The target was a LexA family protein from an unclassified Streptomyces, possibly a single domain of it.

Target sequence: MGCVIRLTARRLQILETITAHVAAHGVGPSIRELGGAVGLTSSSSVAHQLTQLERGGCLVRTGRAWSTAELTATAVRRLAASR

Starting nanobody binder, numbered sequentially along the chain: QVQLQESGGGLVQAGGSLRLSCAASGNISSIFAMGWYRQAPGKERELVASITSSGNTIYADSVKGRFTISRDNAKNTVYLQMNSLKPEDTAVYYCAATTLDIIASGYGRVSPFAYWGQGTQVTVSS

The two are predicted to dock like this:
């Protein structure tokens, strides 16, 4: 039932970047790494988007750091459908 | 199921270049990312580079600026251009692929790639 919020192009880009980083490294990107990858210059802008995705049911964290974020199953399906 | 076929390995002098290719066949529409890993004798397999089907790339620090990963979507082939090769780059290079389903299952906390080629030897002589 989660991840029913609107996935803008920016949000889809964020979800893909997290997924790619986890695939390559086994952990998600830091805020700095993510901001560089998606073209957001402010750490607060990146953190805001991540918080909205988490509150919207698209991400869950296993710890405090954003590098522990994972896509929920519904978010994966929506990312797959957008491609 | 996905099959991966590498080519392009060989012997090259230090400072030289090689280009590896990896052609994917089978259920290729399910592939989220492809990449290259390498393993030198007595060492663990390590990521070299990966690329998603949308072009998002990741490189190991040891190869940044020297290696370039690219994808030809029409041929379902991924390339690794290796420039300024060093003896330390000597290894068996493996092509690998993964899907969103494998990633979502939590598979491969270390490496979620489930499909692997048989490997191609790259030897860099001094």
């Amino acid at each position: 039932m989660g991840c029913v919020i609107r996935l803008t192009a920016r949000r889809l880009q964020i979800l893909e970047t997290i997924t790619a980083h986890v695939a390559a490294h086994g952990v998600g990107p830091s805020i700095r790494e993510l901001g560089g990858a998606v073209g957001l210059t402010s750490s607060s802008s990146v953190a805001h988007q991540l918080t909205q995705l988490e509150r919207g049911g698209c991400l869950v964290r296993t710890g405090r750091a954003w590098s522990t974020a994972e896509l929920t199953a519904t978010a994966v399906r929506r990312l797959a459908a957008s491609r | 199921q996905v099959q991966l076929q590498e080519s392009g390995g060989g012997l090259v002098q230090a400072g030289g270049s090689l280009r590896l290719s990896c052609a994917a066949s089978g259920n290729i529409s399910s592939i989220f990312a492809m990449g290259w890993y390498r393993q030198a004798p007595g060492k663990e397999r390590e990521l070299v580079a990966s690329i998603t089907s949308s072009g998002n790339t990741i490189y190991a620090d040891s190869v940044k600026g020297r290696f370039t990963i690219s994808r030809d979507n029409a041929k379902n082939t991924v390339y690794l251009q290796m420039n300024s090769l060093k003896p330390e780059d000597t290894a068996v290079y493996y092509c690998a692929a993964t899907t969103l389903d494998i990633i979502a299952s939590g598979y491969g906390r270390v490496s979620p790639f489930a499909y692997w080629g048989q490997g191609t030897q790259v030897t860099v002589s001094s």

All structures and outcomes below were predicted rather than measured, and actual binding may differ.

## Design 1: positions 103 and 113

With alanine in place of Ile103 and leucine in place of Phe113 in the binder's CDR3, the predicted complex weakened. Both original residues had packed on target Ala23, and Ile103 also on Thr19. Smaller side chains may have covered this helix less well, but the variant's placement was too uncertain to tell.

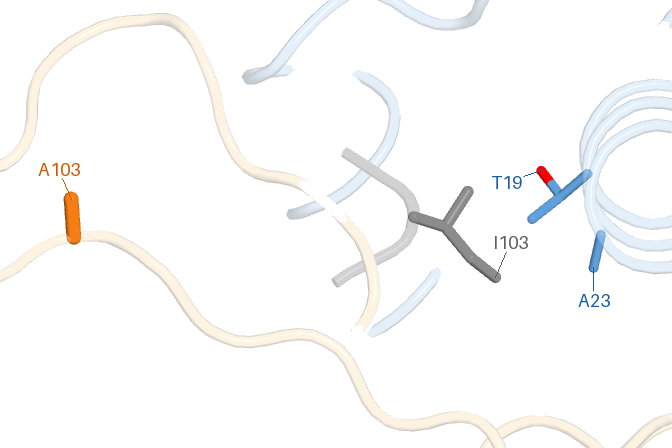
Alanine in place of Ile103 by target Thr19 and Ala23, overlaid on the earlier pose, with the old side chain gray, the new one orange and target residues blue. Only one of the repeated predictions is pictured each time, with dashes for its possible hydrogen bonds; some don't hold up in repeat predictions, and the text doesn't count them.

## Design 2: positions 32 and 103

Modeling suggested that, with glutamine in place of Phe32 and tyrosine in place of Ile103, the binder lost much of its affinity. The CDR1 phenylalanine had rested against target Glu16, Thr19, Ala20 and Arg83. No reliable pose emerged, so lost nonpolar packing at 32 and crowding at 103 were both possible causes.

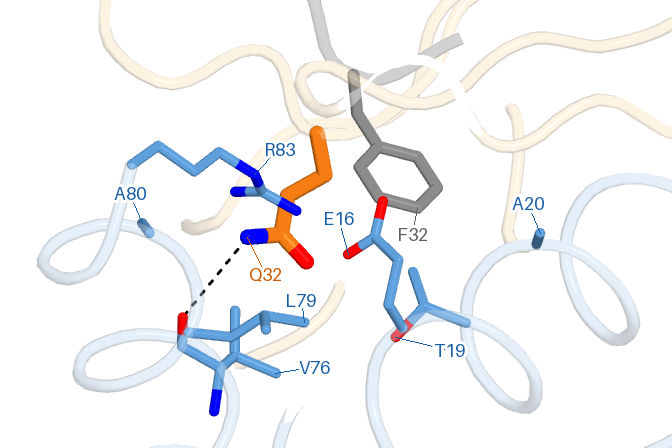
Glutamine in place of Phe32, with target residues including Glu16, Thr19, Ala20 and Arg83.

## Design 3: positions 32 and 53

Lysine in place of Phe32, with glutamine in place of Ser53, was a large predicted setback. Ser53 in CDR2 had hydrogen-bonded to target Arg83. The new contacts were unresolved, although lysine would replace an aromatic ring with a positive charge near that arginine.

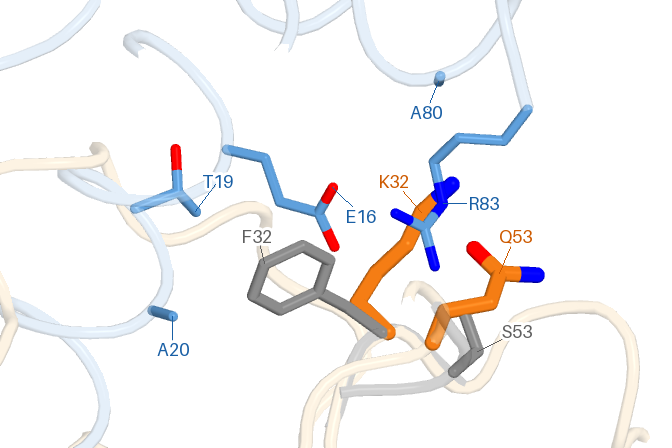
Lysine at 32 and glutamine at 53, overlaid on the earlier pose near target Glu16 and Arg83.

## Design 4: positions 50, 52 and 103

Proline in place of Ser50, isoleucine in place of Thr52 and glutamate in place of Ile103 loosened the modeled hold on the target. Ser50 had only grazed target Ala24, while Thr52 had hydrogen-bonded to Glu16, which an isoleucine side chain cannot do. Without a dependable pose, this loss could not be separated from proline's backbone constraint or the charge at 103.

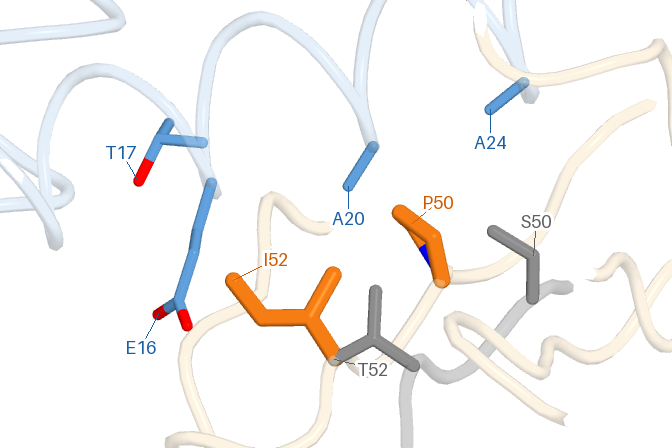
Isoleucine at 52 and proline at 50, with target Glu16, Thr17, Ala20 and Ala24.

## Design 5: positions 28, 33 and 110

Valine in place of Ile28, isoleucine in place of Ala33 and lysine in place of Val110 were predicted to leave the binder binding more tightly. None of the original residues had steadily touched the target. Ile33 now packed on target Ala20, Lys110 brushed Gly26 and Val28 made no lasting contact. The added packing was a plausible but unisolated cause, and all three substitutions entered the baseline.

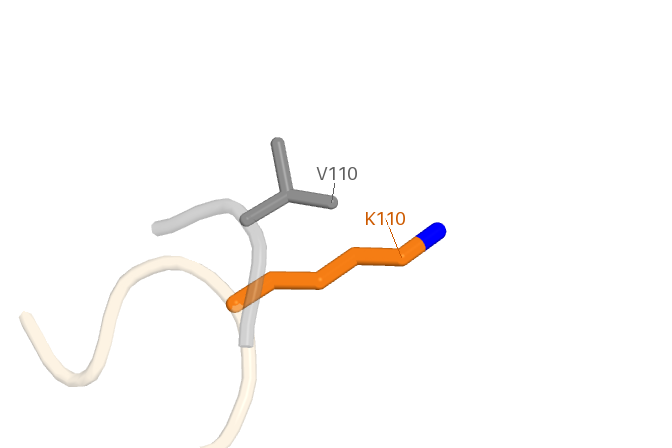
Lysine in place of Val110, with no target residue close enough to be drawn.

## Design 6: positions 107 and 113

The variant with serine in place of both Tyr107 and Phe113 had far lower predicted affinity than the baseline. Tyr107 in CDR3 had packed on target strand residues Glu70 and Leu71 and hydrogen-bonded to the Leu71 backbone. Removing two rings probably cost considerable packing, though the binder could not be placed reliably.

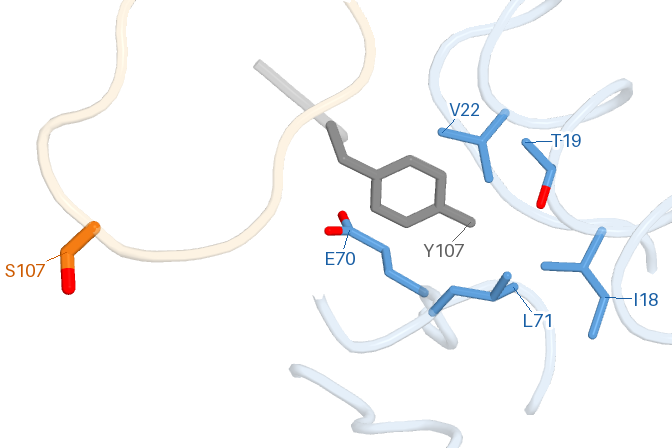
Serine in place of Tyr107, overlaid on the earlier pose near target Glu70 and Leu71.

## Design 7: positions 33 and 54

Owing to tryptophan in place of Ile33 and glycine in place of Ser54, the modeled complex weakened sharply. Ile33 had lain against target Ala20, and Ser54 had hydrogen-bonded to Glu16. The pose was uncertain, but tryptophan may have been too bulky so close to the helix.

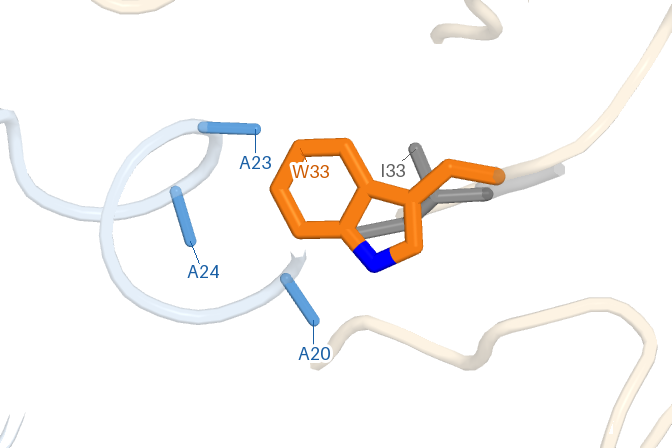
Tryptophan in place of Ile33, with target Ala20, Ala23 and Ala24.

## Design 8: positions 59, 104 and 107

Modeling indicated that, with serine in place of both Tyr59 and Tyr107 and valine in place of Ala104, the binder lost affinity. Tyr59 had scarcely reached target His25, and Ala104 had packed on Val76. No clear pose was found, but the shared loss of Tyr107 with design 6 hinted that its strand contacts mattered.

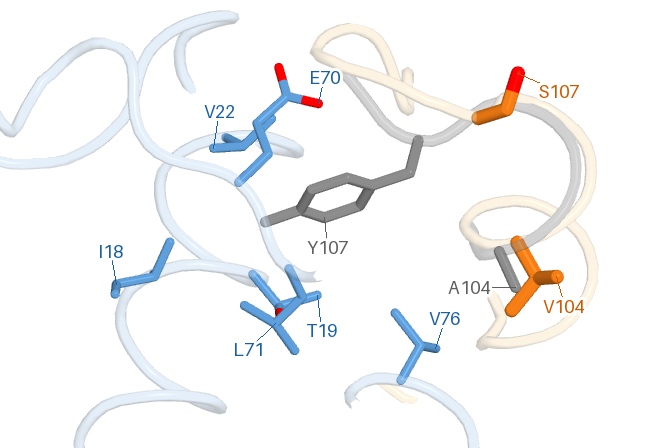
Serine at 107 and valine at 104, with target residues including Glu70, Leu71 and Val76.

## Design 9: positions 100 and 107

Asparagine in place of Leu100, with histidine in place of Tyr107, amounted to a major predicted setback. Leu100 in CDR3 had packed on target Val76, Leu79, Ala80 and Arg83, a largely nonpolar patch unlikely to suit an amide. Histidine also lacks tyrosine's reach, and the doubtful pose left either explanation open.

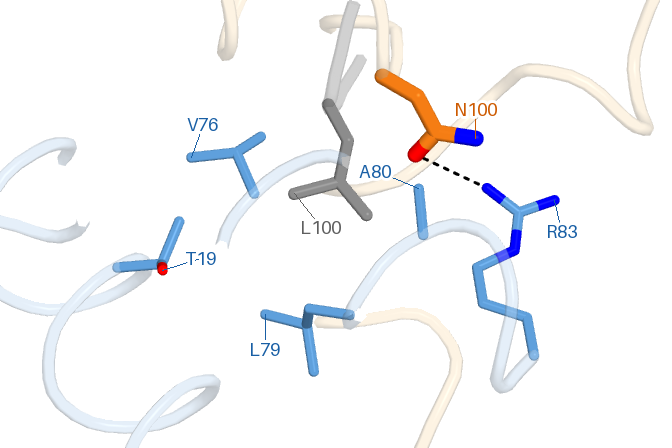
Asparagine in place of Leu100, with target Thr19, Val76, Leu79, Ala80 and Arg83.

## Design 10: position 53

Arginine in place of Ser53 left the predicted hold looser than the baseline's. The hydrogen bond to target Arg83 gave way to glancing contacts with Leu79 and Ala80. Binder Phe32 gained target Leu79 but lost Ala20 and Arg83. In this setting, arginine apparently offered too little in exchange for the bond.

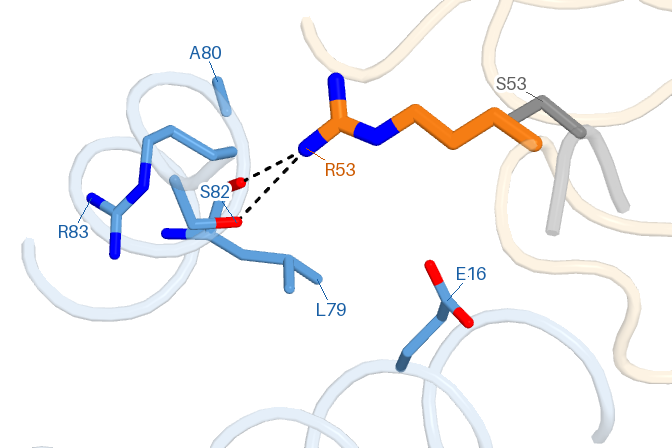
Arginine in place of Ser53, with target Glu16, Leu79, Ala80, Ser82 and Arg83.

## Design 11: positions 32, 107 and 113

Isoleucine in place of Phe32, histidine in place of Tyr107 and leucine in place of Phe113 were expected to make binding much less tight. Each replaced a large aromatic contact with a smaller side chain, and no convincing pose remained. Nonpolar character alone may not have sufficed at 32 and 113, although the effects were inseparable.

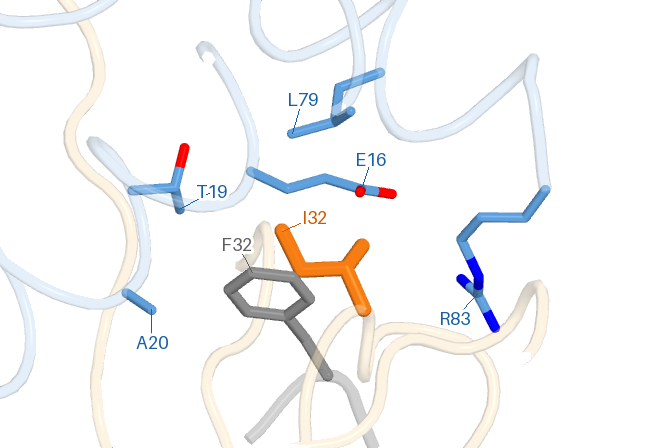
Isoleucine in place of Phe32, with target Glu16, Thr19, Ala20, Leu79 and Arg83.

## Design 12: positions 31 and 104

For tryptophan in place of Ile31 and methionine in place of Ala104, computed affinity was below the baseline. Met104 kept target Val76 and added Arg77, while binder Thr52 and Asn56 gained contacts with target Glu16. However, the backbone hydrogen bond from position 31 to target Arg83 disappeared, and binder Phe32 lost target Ala20. These CDR1 losses may have outweighed the gains.

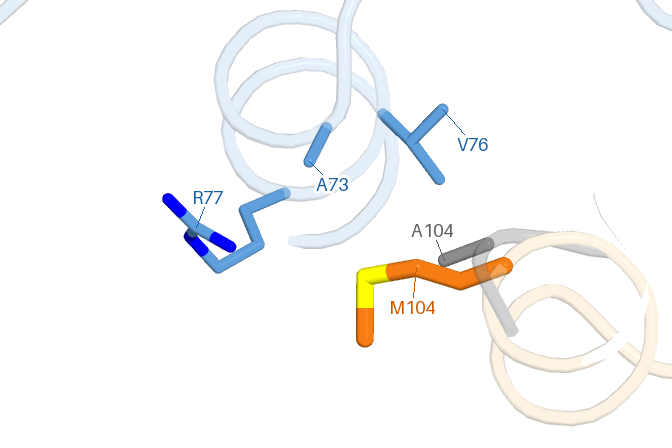
Methionine in place of Ala104, with target Ala73, Val76 and Arg77.

## Design 13: positions 100 and 109

With glutamine in place of Leu100 and tyrosine in place of Arg109, the predicted complex weakened. Gln100 retained only target Ala80 from leucine's patch, and neither residue at 109 made steady contact. Binder Phe32 traded target Glu16 and Ala20 for Leu79, and binder Tyr107 gained a hydrogen bond to the target's Thr19 backbone. Together with design 9, this suggested a nonpolar preference at 100.

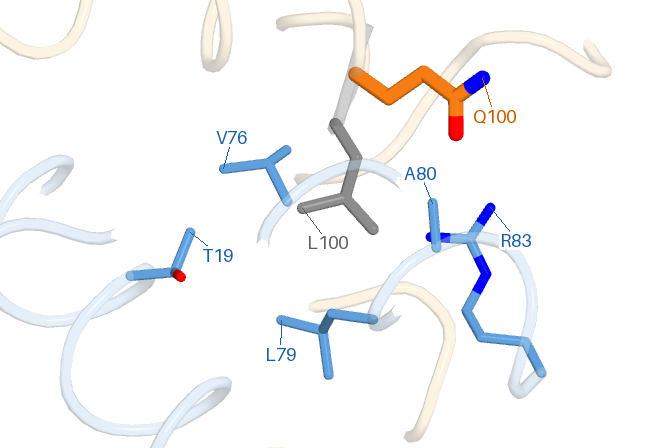
Glutamine in place of Leu100, with target Thr19, Val76, Leu79, Ala80 and Arg83.

## Design 14: positions 54 and 56

Modeling suggested that, with glycine in place of Ser54 and isoleucine in place of Asn56, the binder gained affinity. Gly54 still hydrogen-bonded to target Glu16, through its backbone, and Ile56 packed on Glu16 and Thr17 where asparagine had bonded to Thr17. Binder Thr52 gained packing on target Glu16 and Ala20, while Phe32 lost its Ala20 contact. CDR2 seemed to fit the helix more closely, and both substitutions joined the baseline. Glycine's acceptability here pointed to tryptophan as the likelier problem in design 7.

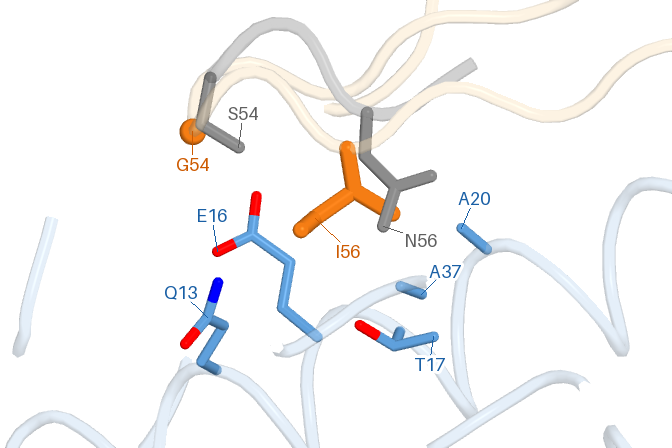
Isoleucine at 56 and glycine at 54, with target residues including Glu16, Thr17 and Ala20.

## Design 15: position 53

Arginine in place of Ser53, made on the updated baseline, was a predicted improvement and was retained. Serine by now only skimmed target Glu16 and Arg83, whereas arginine hydrogen-bonded to the backbone of Leu79, Ala80 and Ser82. Binder Ile31 and Phe32 lost their contacts with target Arg83. The contrast with design 10 suggested that the altered CDR2 let arginine reach the helix end, with no serine bond left to sacrifice.

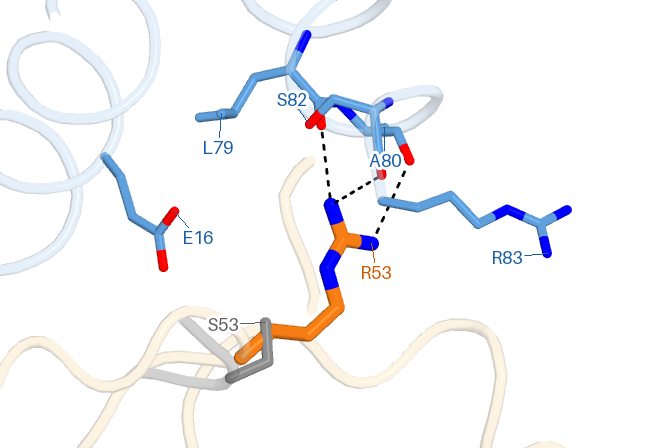
Arginine in place of Ser53, with target Glu16, Leu79, Ala80, Ser82 and Arg83.

## Design 16: positions 33 and 56

Leucine in place of Ile33 and valine in place of Ile56 left the modeled hold far looser. Val56 preserved the packing on target Glu16 and Thr17. Ile33 had lightly touched target Thr19, Ala20 and Ala23, but leucine brushed only Ala23. Binder Thr52 and Phe113 lost target Ala20 and Ala23, respectively, suggesting a wider disturbance.

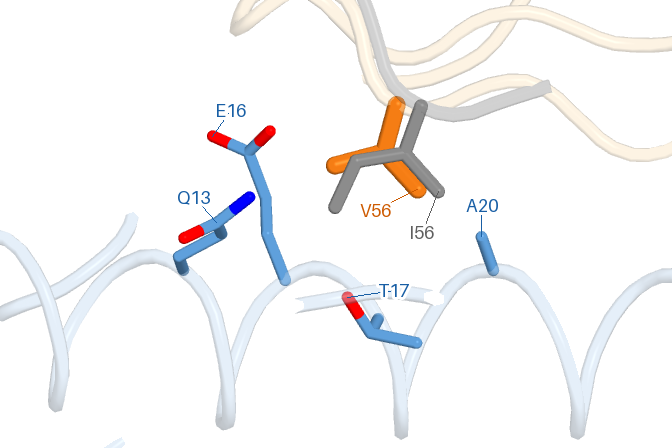
Valine in place of Ile56, with target Gln13, Glu16, Thr17 and Ala20.

## Design 17: position 33

Leucine in place of Ile33, alone, was predicted to leave binding much less tight, so it could account for design 16. Leucine grazed target Ala20 and Ala23. The same Thr52 and Phe113 contacts vanished, as did binder Arg53's bond to target Ala80. Position 33's own light contacts did not explain so large an effect, and isoleucine's branching near the backbone may instead have supported neighboring residues.

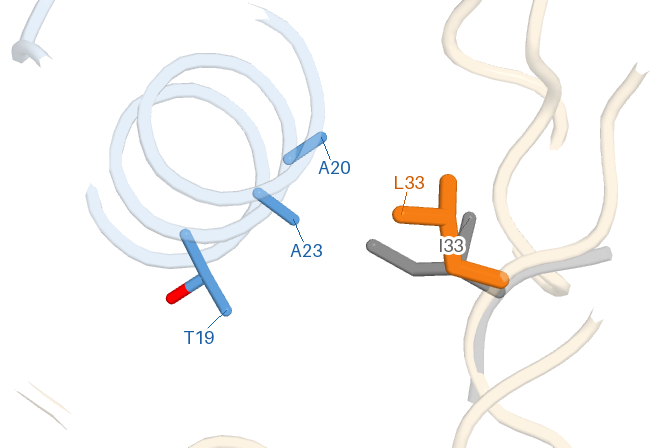
Leucine in place of Ile33, with target Thr19, Ala20 and Ala23.

## Design 18: positions 104 and 106

The variant with arginine in place of Ala104 and tyrosine in place of Gly106 had higher predicted affinity than the baseline. Arg104 extended alanine's packing on target Val76 to Thr72 and Ala73 and hydrogen-bonded to the Leu71 backbone. Position 106 still made no steady contact. Binder Phe32, Leu100 and Ile103 gained target Arg83, Val76 and Val22, respectively, while Arg53 lost its bonds to target Leu79 and Ala80. Arginine's long stem and polar tip plausibly suited this site, although an indirect role for tyrosine was not excluded. Both substitutions were kept.

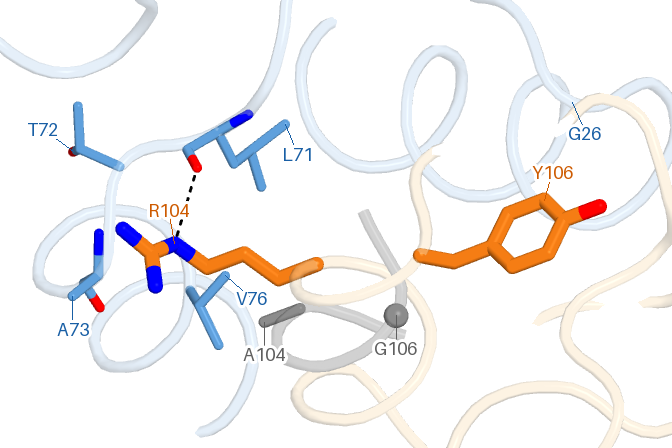
Arginine at 104 and tyrosine at 106, with target Gly26, Leu71, Thr72, Ala73 and Val76.

## Final design and target preferences

Design 18 was the best overall, with a confidently modeled interface and far stronger predicted binding than the starting nanobody. It carried Val28, Ile33, Arg53, Gly54, Ile56, Arg104, Tyr106 and Lys110.

Final sequence: QVQLQESGGGLVQAGGSLRLSCAASGNVSSIFIMGWYRQAPGKERELVASITRGGITIYADSVKGRFTISRDNAKNTVYLQMNSLKPEDTAVYYCAATTLDIIRSYYGRKSPFAYWGQGTQVTVSS

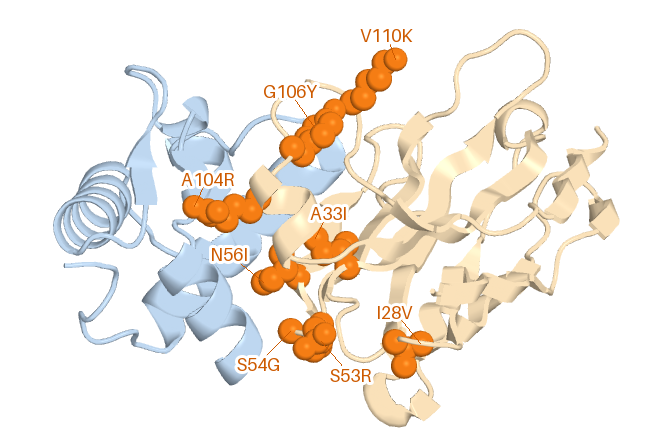
The final complex, with the target pale blue, the binder pale orange and side chains that differ from the start as orange spheres.

The predictions favored nonpolar coverage of two target helices. Binder Ile33, Leu47, Ile56, Ile58, Ile103, Pro112 and Phe113 covered the helix spanning target Glu16 to Ala24. Binder Leu100 sat on target Val76, Leu79 and Ala80, and Phe32 bridged the two helices.

Around this core, the favored arrangement had binder Thr52 and the Gly54 backbone hydrogen-bonding to target Glu16, and Arg104 and Tyr107 reaching the target's Glu70–Leu71 strand. Arginine at 53 was favored only after the neighboring CDR2 substitutions, and it ended up packed on target Arg83.

The clearest substitution to avoid was leucine at 33. The predictions also disfavored tryptophan there, amides at 100 and replacement of Phe32, Ile103, Tyr107 or Phe113, although those changes were tested only in combinations.